# Exploring a nanobody interface with a Corallincola Hpt domain-containing protein

The starting design is a nanobody that sits against the helices of its target, an Hpt domain-containing protein from Corallincola, using all three CDR loops and part of its framework.

Target sequence: MNTSCLSEETLEKLLADTGIALWPQLRTCFIDEAQSRVEALSNCSNDRQLLLRESHTLCTSGATFGAIVLSECAGRIEGLALAGSPEEINELIAQLERLWQQTQSELLAYQPKEP

Starting nanobody: QVQLVESGGGLVQAGDSLRLSCAASGRTFRKPLMAWFRQAPGKEREFVAAIIWKYGDTYYADSVRGRFTISKDNAKNTVNLRMNSLKSEDTAIYYCAAFVLELDPDGYPSPWKFYWGQGTQVTVSS

The predicted pose of the binder on its target:
């Protein structure tokens, strides 16, 4: 049974324009950028504007790469960034860190199918 | 919005070398990946070479490995493709491509977008 963090439909659409040959490079770039966003979110609990920008970036980038579960979590952080309780935000950041590990593993294992 | 402009194409003979350039302009936040693709008449567009901007790591299609070299110029915000030992099979329109994080009108980084240049023709005669 599939409990995937990824949307294969979204990944197929992303790769339709470029073909699958570029996937290893695209994956590397997304993983590097997403790791930076997750690290920034883990370290910015006192800066609500930075929290907003970093969570927004991860939410939209995750959606582009089919990381739908990660994107939804980032979107919840984005929604609380300016006025949410610090405790609730920190719980979501801890969840985001766990989801990022799962998402990264699935991205590394994903093998696109040739049309 | 990002614009990519290719230059350097032309008509050459088999065995010649040619250098393509691609200039990127616009409001970029980051440019994680730039690449060259090509499309020969009657064929689908195919990957040629890519560079990961931050580290300079390069990647090549098997058909061009050892003959083509992708490189970047940070100061000019360009990517180049040096094509050596050209063959008639290399005849194609060559497209620059970039996978970019840019600033949206509100000042936030927008989602990743893939941009294509208009292409430059390379013709290799026998």
């Amino acid at each position: 049974m599939n409990t995937s963090c990824l949307s294969e439909e979204t990944l197929e659409k992303l790769l339709a324009d470029t073909g699958i040959a570029l996937w290893p490079q695209l994956r590397t770039c997304f993983i590097d950028e997403a790791q930076s966003r997750v690290e920034a979110l883990s370290n910015c609990s006192n800066d609500r504007q930075l929290l907003l920008r970093e969570s927004h970036t991860l939410c939209t980038s995750g959606a582009t790469f089919g990381a739908i579960v990660l994107s939804e979590c980032a979107g919840r952080i984005e929604g609380l960034a300016l006025a949410g309780s610090p405790e609730e935000i920190n719980e979501l950041i801890a969840q985001l860190e766990r989801l990022w590990q799962q998402t990264q593993s699935e991205l590394l294992a994903y093998q696109p199918k040739e049309p | 919005q990002v614009q990519l402009v290719e230059s350097g194409g032309g008509l050459v003979q088999a065995g010649d070398s040619l250098r393509l350039s691609c200039a990127a302009s616009g409001r970029t936040f980051r440019k994680p990946l730039m690449a060259w693709f090509r499309q020969a008449p009657g064929k689908e567009r195919e990957f040629v070479a890519a560079i990961i901007w931050k580290y300079g790591d390069t990647y090549y299609a098997d058909s061009v490995r050892g003959r083509f070299t992708i490189s970047k110029d940070n100061a000019k915000n360009t990517v180049n493709l040096r094509m050596n030992s050209l063959k008639s099979e290399d005849t194609a329109i060559y497209y620059c491509a970039a996978f970019v994080l840019e600033l949206d009108p509100d000042g936030y980084p927008s989602p990743w977008k893939f941009y294509w240049g208009q292409g430059t023709q390379v013709t290799v005669s026998s």

In CDR1, binder Leu33 lies against target Leu22, Gln25, Leu26 and Cys29, while binder Arg30 forms a salt bridge with target Glu33. In CDR3, binder Trp112 sits among target Cys29, Phe30, Glu33, Ser61 and Phe65. Binder Phe37 and Phe47, from the framework, cover target Leu22.

All structures and binding outcomes here are computed predictions, and none comes from an experiment. Numbering runs sequentially along each chain, without an antibody scheme. Every mutation is made in the binder, on the best design so far, called the parent sequence.

## Thr28Pro, Trp53Leu and Trp112Phe

Problem: Binder Thr28 and Trp53 make no lasting target contact, whereas Trp112 adds a hydrogen bond with target Ser61 to its packing. If the binder carried Thr28Pro, Trp53Leu and Trp112Phe, would predicted binding get stronger?

Solution: No, it is predicted to weaken, so the parent sequence stays. Phe112 keeps target Cys29, Phe30 and Glu33 and has a backbone hydrogen bond with Ser61, but loses Phe65. The smaller ring may underfill the site, although the other mutations could share the blame.

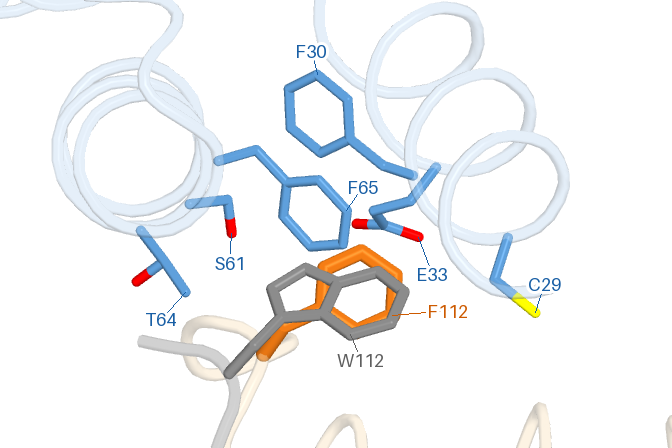
Trp112Phe among target Cys29, Phe30, Glu33, Ser61 and Phe65, with the old side chain gray, the new one orange and target residues blue. The close-ups each come from a single predicted structure, whose polar contacts are dashed; the text goes by what most predictions agree on, which may be fewer bonds.

## Tyr55Arg

Problem: Binder Tyr55, in CDR2, only grazes target Asp32. How does the Tyr55Arg mutant bind compared with the parent sequence?

Solution: It is predicted to bind more tightly and becomes the parent sequence. Arg55 rests against target Thr28 and forms a salt bridge with Asp32. Its long, positive side chain probably suits this acidic spot better than a neutral ring.

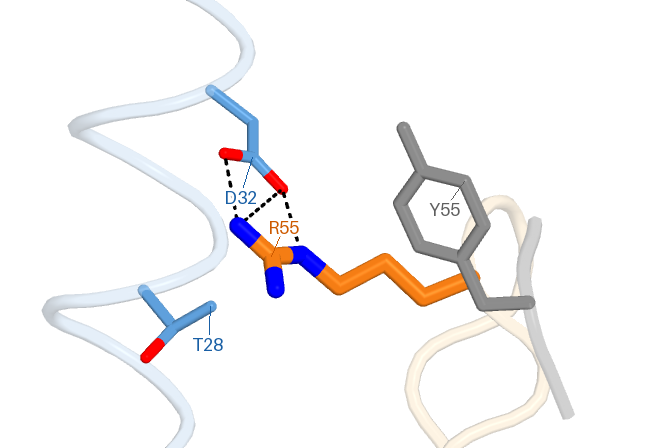
Tyr55Arg beside target Thr28 and Asp32.

## Pro105Asp

Problem: Binder Pro105, in CDR3, has no stable contact with the target. How does Pro105Asp affect the thermodynamic favourability of binding?

Solution: Computed favourability is essentially unaffected, and the mutation is dropped. Asp105 also finds no partner, which may explain the tolerance. Contacts gained elsewhere bring no evident benefit.

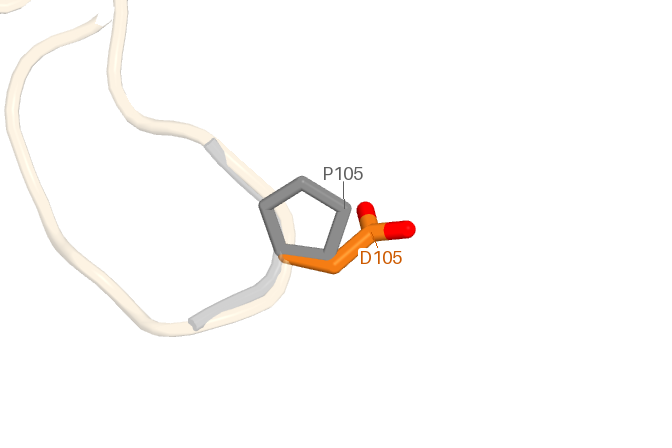
Pro105Asp, with no target residue near enough to draw.

## Leu33Asn

Problem: Binder Leu33 nestles among target Leu22, Gln25, Leu26 and Cys29. Is the Leu33Asn mutant a poorer binder than the parent sequence?

Solution: Yes, it is predicted to be far poorer and is discarded. No reliable pose emerges, so its contacts are unknown. Asparagine is close to leucine in size, but burying a polar amide on this greasy patch is probably costly.

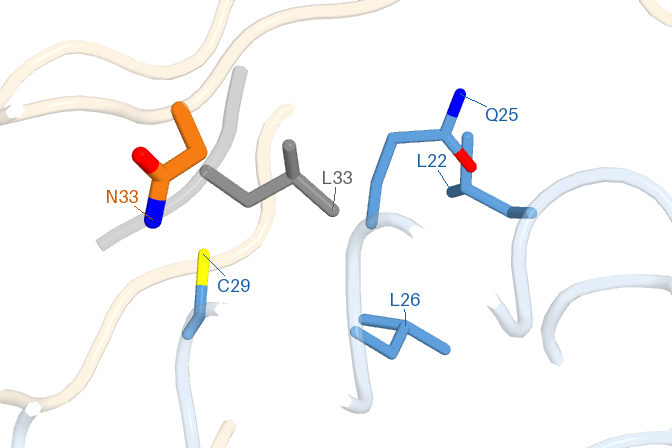
Leu33Asn with target Leu22, Gln25, Leu26 and Cys29.

## Leu33Glu, Ile52Phe and Gly107Asp

Problem: Binder Leu33 covers that same patch, Ile52 in CDR2 touches target Thr28 and Cys29, and binder Gly107 in CDR3 makes a backbone hydrogen bond to target Arg53. Are Leu33Glu, Ile52Phe and Gly107Asp together harmful or helpful to the complex?

Solution: Very harmful in the prediction, so none is kept. The binder cannot be placed with confidence. A charge against the target's leucines is a plausible cause, but the bulkier ring or the loss of a flexible glycine could also matter.

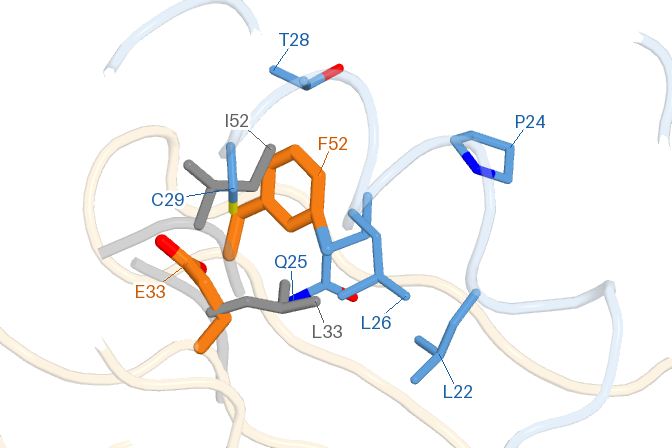
Ile52Phe and Leu33Glu near target Leu22, Gln25, Leu26, Thr28 and Cys29.

## Leu33Pro

Problem: Binder Leu33 still meets target Leu22, Gln25, Leu26 and Cys29. Suppose someone swapped in Leu33Pro. Would that be an upgrade for binding?

Solution: No, it is a large predicted downgrade, and leucine stays. Again the pose is unresolved. Being nonpolar is apparently insufficient: proline lacks leucine's reach and may distort the CDR1 backbone.

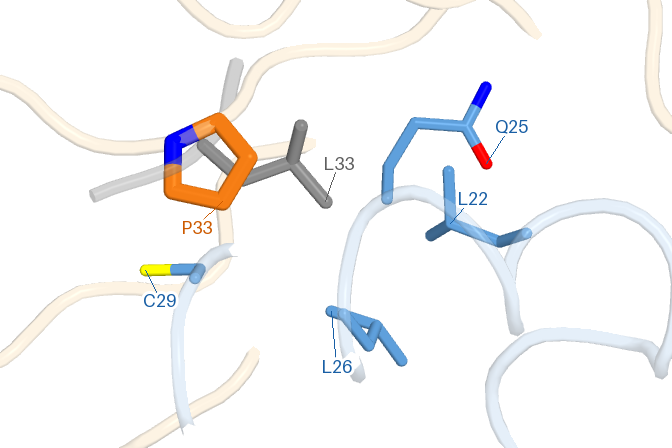
Leu33Pro with target Leu22, Gln25, Leu26 and Cys29.

## Phe114Tyr

Problem: Binder Phe114, in CDR3, leans on target Thr18 and Leu22. If the binder carried Phe114Tyr, would predicted binding get stronger?

Solution: No, it is expected to weaken, and phenylalanine stays. Tyr114 touches target Asp17 and Thr18. That shift alone does not explain the result, but the added hydroxyl may be costly to remove from water.

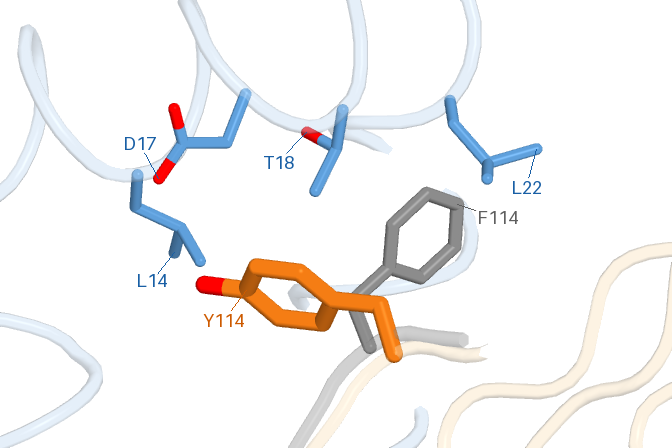
Phe114Tyr beside target Leu14, Asp17, Thr18 and Leu22.

## Ile52Met

Problem: Binder Ile52 rests on target Thr28 and Cys29. How does the Ile52Met mutant compare with the parent sequence in binding?

Solution: It is modelled to bind about as well and is not adopted. Met52 touches the same pair, while contacts elsewhere come and go. Either of these similarly sized hydrophobic side chains seems adequate.

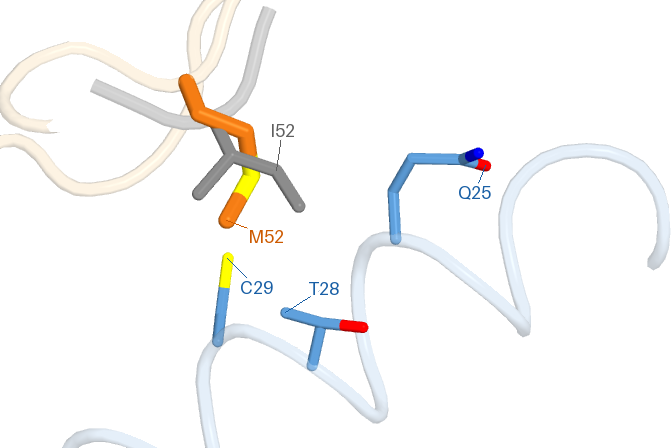
Ile52Met beside target Gln25, Thr28 and Cys29.

## Leu101Val, Pro111Asn and Phe114Tyr

Problem: In CDR3, binder Leu101 brushes target Glu33, binder Pro111 skims target Thr60 and Thr64, and binder Phe114 covers target Thr18 and Leu22. What do Leu101Val, Pro111Asn and Phe114Tyr do to the favourability of binding?

Solution: Predicted favourability goes down, so the parent sequence stays. Val101 and Asn111 hold no steady contact, and binder Trp112 loses its packing with target Phe30 and its hydrogen bond to Ser61. Tyr114 keeps both old partners, yet remains a suspect because it is also unfavourable alone.

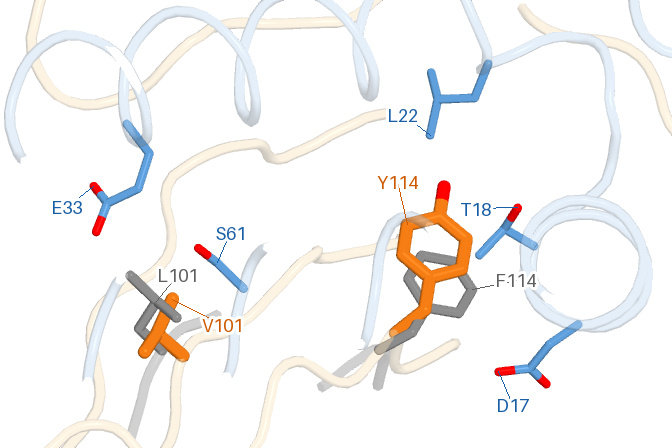
Phe114Tyr and Leu101Val with target Asp17, Thr18, Leu22, Glu33 and Ser61.

## Asp106Ser, Pro109Gly and Ser110Tyr

Problem: In CDR3, binder Asp106 and Ser110 lack steady partners, while Pro109 lies on target Thr57. Is the mutant with Asp106Ser, Pro109Gly and Ser110Tyr a poorer binder than the parent sequence?

Solution: No, it is predicted to be a better binder, and all three mutations carry forward. Gly109 makes backbone hydrogen bonds to target Thr57 and Thr60. Binder Ser106 and Tyr110 lightly touch target Arg53 and Thr60, respectively. Replacing proline may let the loop settle against the helix, though no mutation is tested alone.

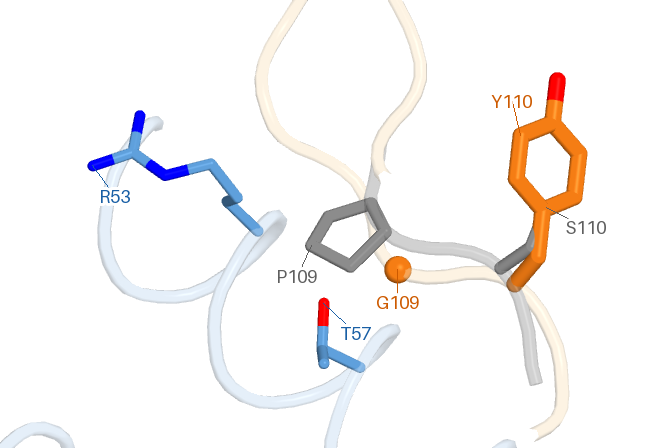
Pro109Gly and Ser110Tyr near target Arg53 and Thr57.

## Leu101Pro, Gly109Val and Trp112Tyr

Problem: Binder Leu101 grazes target Glu33 and Arg37, and binder Gly109 bonds to target Thr57 and Thr60. Binder Trp112 fills the site around target Phe30, Ser61 and Phe65. Do Leu101Pro, Gly109Val and Trp112Tyr harm or help the complex?

Solution: They are predicted to harm it greatly and are dropped. Tyr112 retains only target Ser61, and binder Pro101 has no steady contact. Val109 touches target Thr57 and makes a backbone hydrogen bond to His56. Lost tryptophan packing is a likely cause, possibly compounded by a reshaped loop.

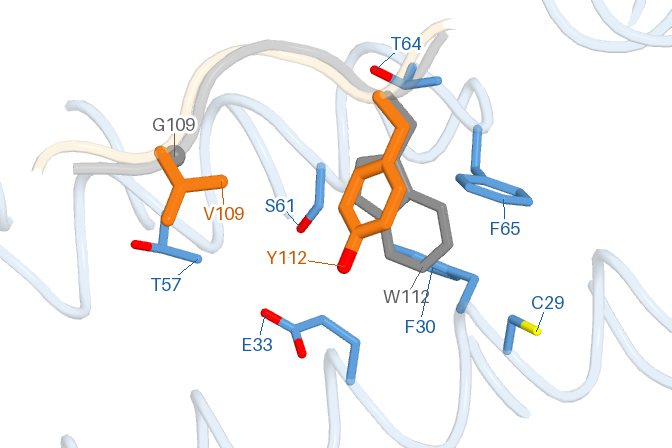
Trp112Tyr and Gly109Val with target Cys29, Phe30, Glu33, Thr57, Ser61 and Phe65.

## Pro111Val

Problem: Binder Pro111 now sits against target Thr60. Would swapping in Pro111Val be an upgrade for binding?

Solution: Yes, a predicted upgrade, and it joins the parent sequence. Val111 itself hardly reaches target Thr60. However, binder Asp104 gains a hydrogen bond to target His56, and binder Leu101 settles on target Glu33, while binder Phe99 and Tyr108 lose some contacts. The benefit is probably indirect, with a less constrained backbone letting CDR3 adjust.

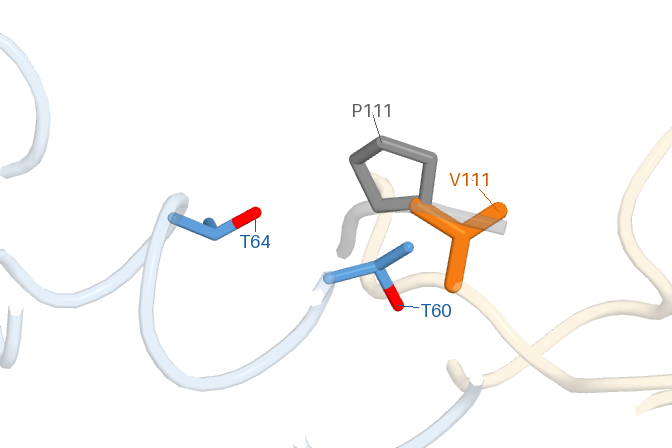
Pro111Val beside target Thr60 and Thr64.

## Pro32Ala, Asp57Glu and Leu103Pro

Problem: Binder Pro32, in CDR1, touches target Cys29, while binder Asp57 in CDR2 and Leu103 in CDR3 have no regular partner. With Pro32Ala, Asp57Glu and Leu103Pro, would predicted binding get stronger?

Solution: No, it is expected to stay about the same, and the parent sequence is retained. Ala32 still touches target Cys29, and the other two positions remain unengaged. A methyl group appears sufficient for this contact.

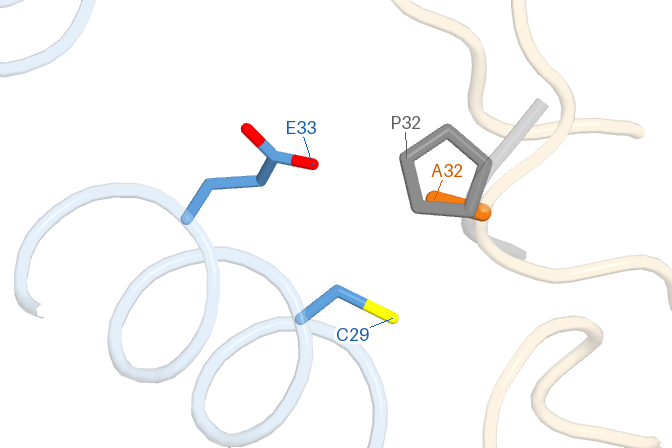
Pro32Ala beside target Cys29 and Glu33.

## Lys31Ile, Pro32Ala and Lys54Ser

Problem: Binder Lys31 in CDR1 and Lys54 in CDR2 make no lasting contact, while Pro32 meets target Cys29. How does the mutant with Lys31Ile, Pro32Ala and Lys54Ser bind relative to the parent sequence?

Solution: It is predicted to bind much as the parent sequence does and is set aside. Ala32 keeps target Cys29, binder Ile31 stays free, and binder Ser54 just brushes target Asp32. The lysines seem to add little, perhaps because neither forms a salt bridge with the target.

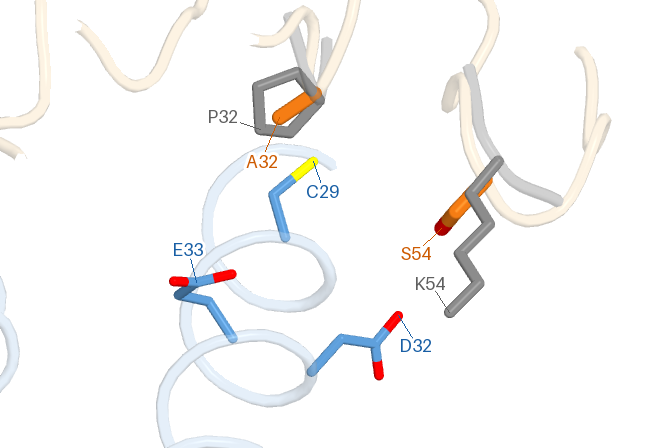
Pro32Ala and Lys54Ser near target Cys29, Asp32 and Glu33.

## Phe99Leu

Problem: Binder Phe99, in CDR3, presses on target Thr18 and Leu26. How is the thermodynamic favourability of binding affected by Phe99Leu?

Solution: Computed favourability falls, so phenylalanine stays. Leu99 keeps target Leu26 but trades Thr18 for Phe65. A broad aromatic ring may fill this hydrophobic space more completely than leucine can.

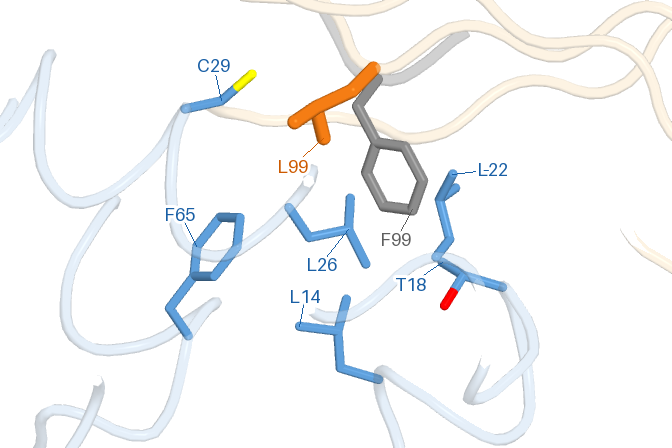
Phe99Leu among target Leu14, Thr18, Leu22, Leu26, Cys29 and Phe65.

## Arg30Gln, Leu33Ser and Ala35Ser

Problem: In CDR1, binder Arg30 pairs with target Glu33, close to the like charge of target Arg37. Binder Leu33 covers its patch around target Leu22, which binder Ala35 also touches. Is the mutant with Arg30Gln, Leu33Ser and Ala35Ser a poorer binder?

Solution: Yes, it is predicted to be poorer and is not kept. The salt bridge disappears, and only faint contacts remain: Gln30 with target Glu33, Ser33 with target Gln25 and Cys29, and Ser35 with target Leu22. Lost hydrophobic packing would fit the other Leu33 mutants, though its share cannot be separated here.

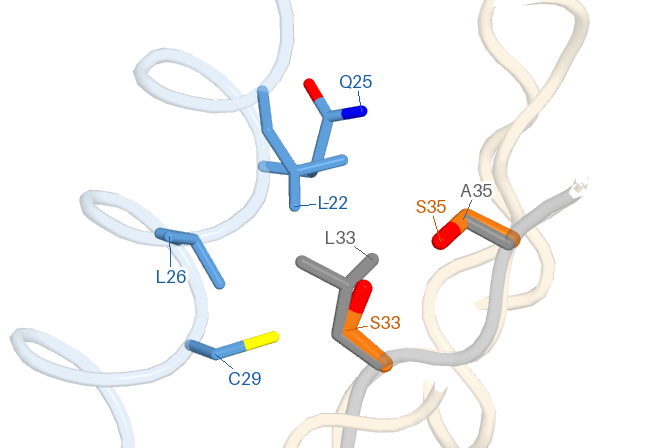
Leu33Ser and Ala35Ser with target Leu22, Gln25, Leu26 and Cys29.

## Tyr108Gln

Problem: Binder Tyr108, in CDR3, lies against target Leu52 and His56. Is Tyr108Gln harmful or helpful to the complex?

Solution: Neither; the prediction is roughly neutral, and tyrosine stays. Gln108 keeps target His56 but loses Leu52, suggesting that the latter contact contributes little.

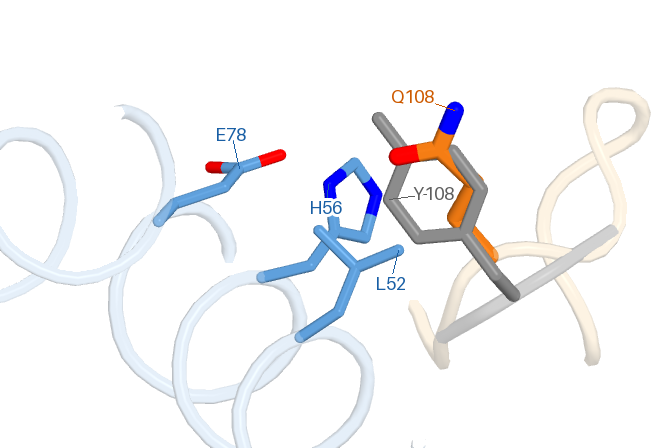
Tyr108Gln near target Leu52, His56 and Glu78.

## What this target wants from a binder

The best design carries Tyr55Arg, Asp106Ser, Pro109Gly, Ser110Tyr and Pro111Val. It is predicted to bind far better than the start, with a confidently modelled interface.

Final nanobody: QVQLVESGGGLVQAGDSLRLSCAASGRTFRKPLMAWFRQAPGKEREFVAAIIWKRGDTYYADSVRGRFTISKDNAKNTVNLRMNSLKSEDTAIYYCAAFVLELDPSGYGYVWKFYWGQGTQVTVSS

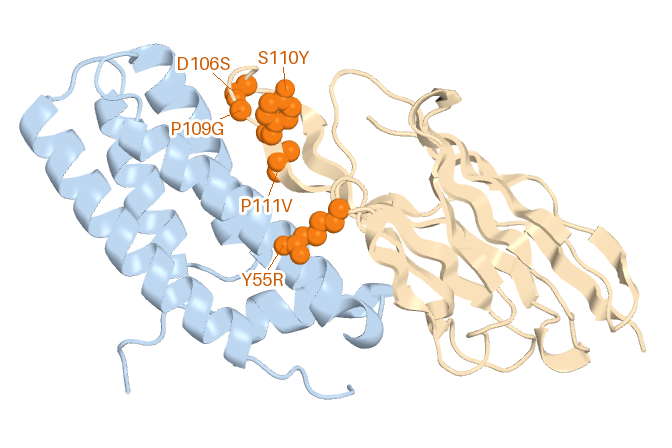
The final complex, with the target pale blue, the binder pale orange and side chains that differ from the start as orange spheres.

The predictions favour a hydrophobic centre on the binder: leucine at 33 and phenylalanine at 99 and 114, facing the region around target Thr18, Leu22 and Leu26. They also favour binder Trp112 against target Phe30, Ser61 and Phe65, although its replacements are only tested alongside other mutations.

Around that centre, they favour binder Arg55 opposite target Asp32, and a CDR3 without prolines at 109 and 111. That loop's backbone hydrogen bonds to target Thr57 and Thr60, through binder Tyr110 in the final design. Binder positions 32, 52, 105 and 108 tolerate the changes tried without gaining from them.

The predictions argue against polar, charged or proline residues at binder position 33, leucine at 99, an added hydroxyl at 114 and, less certainly, a smaller ring at 112.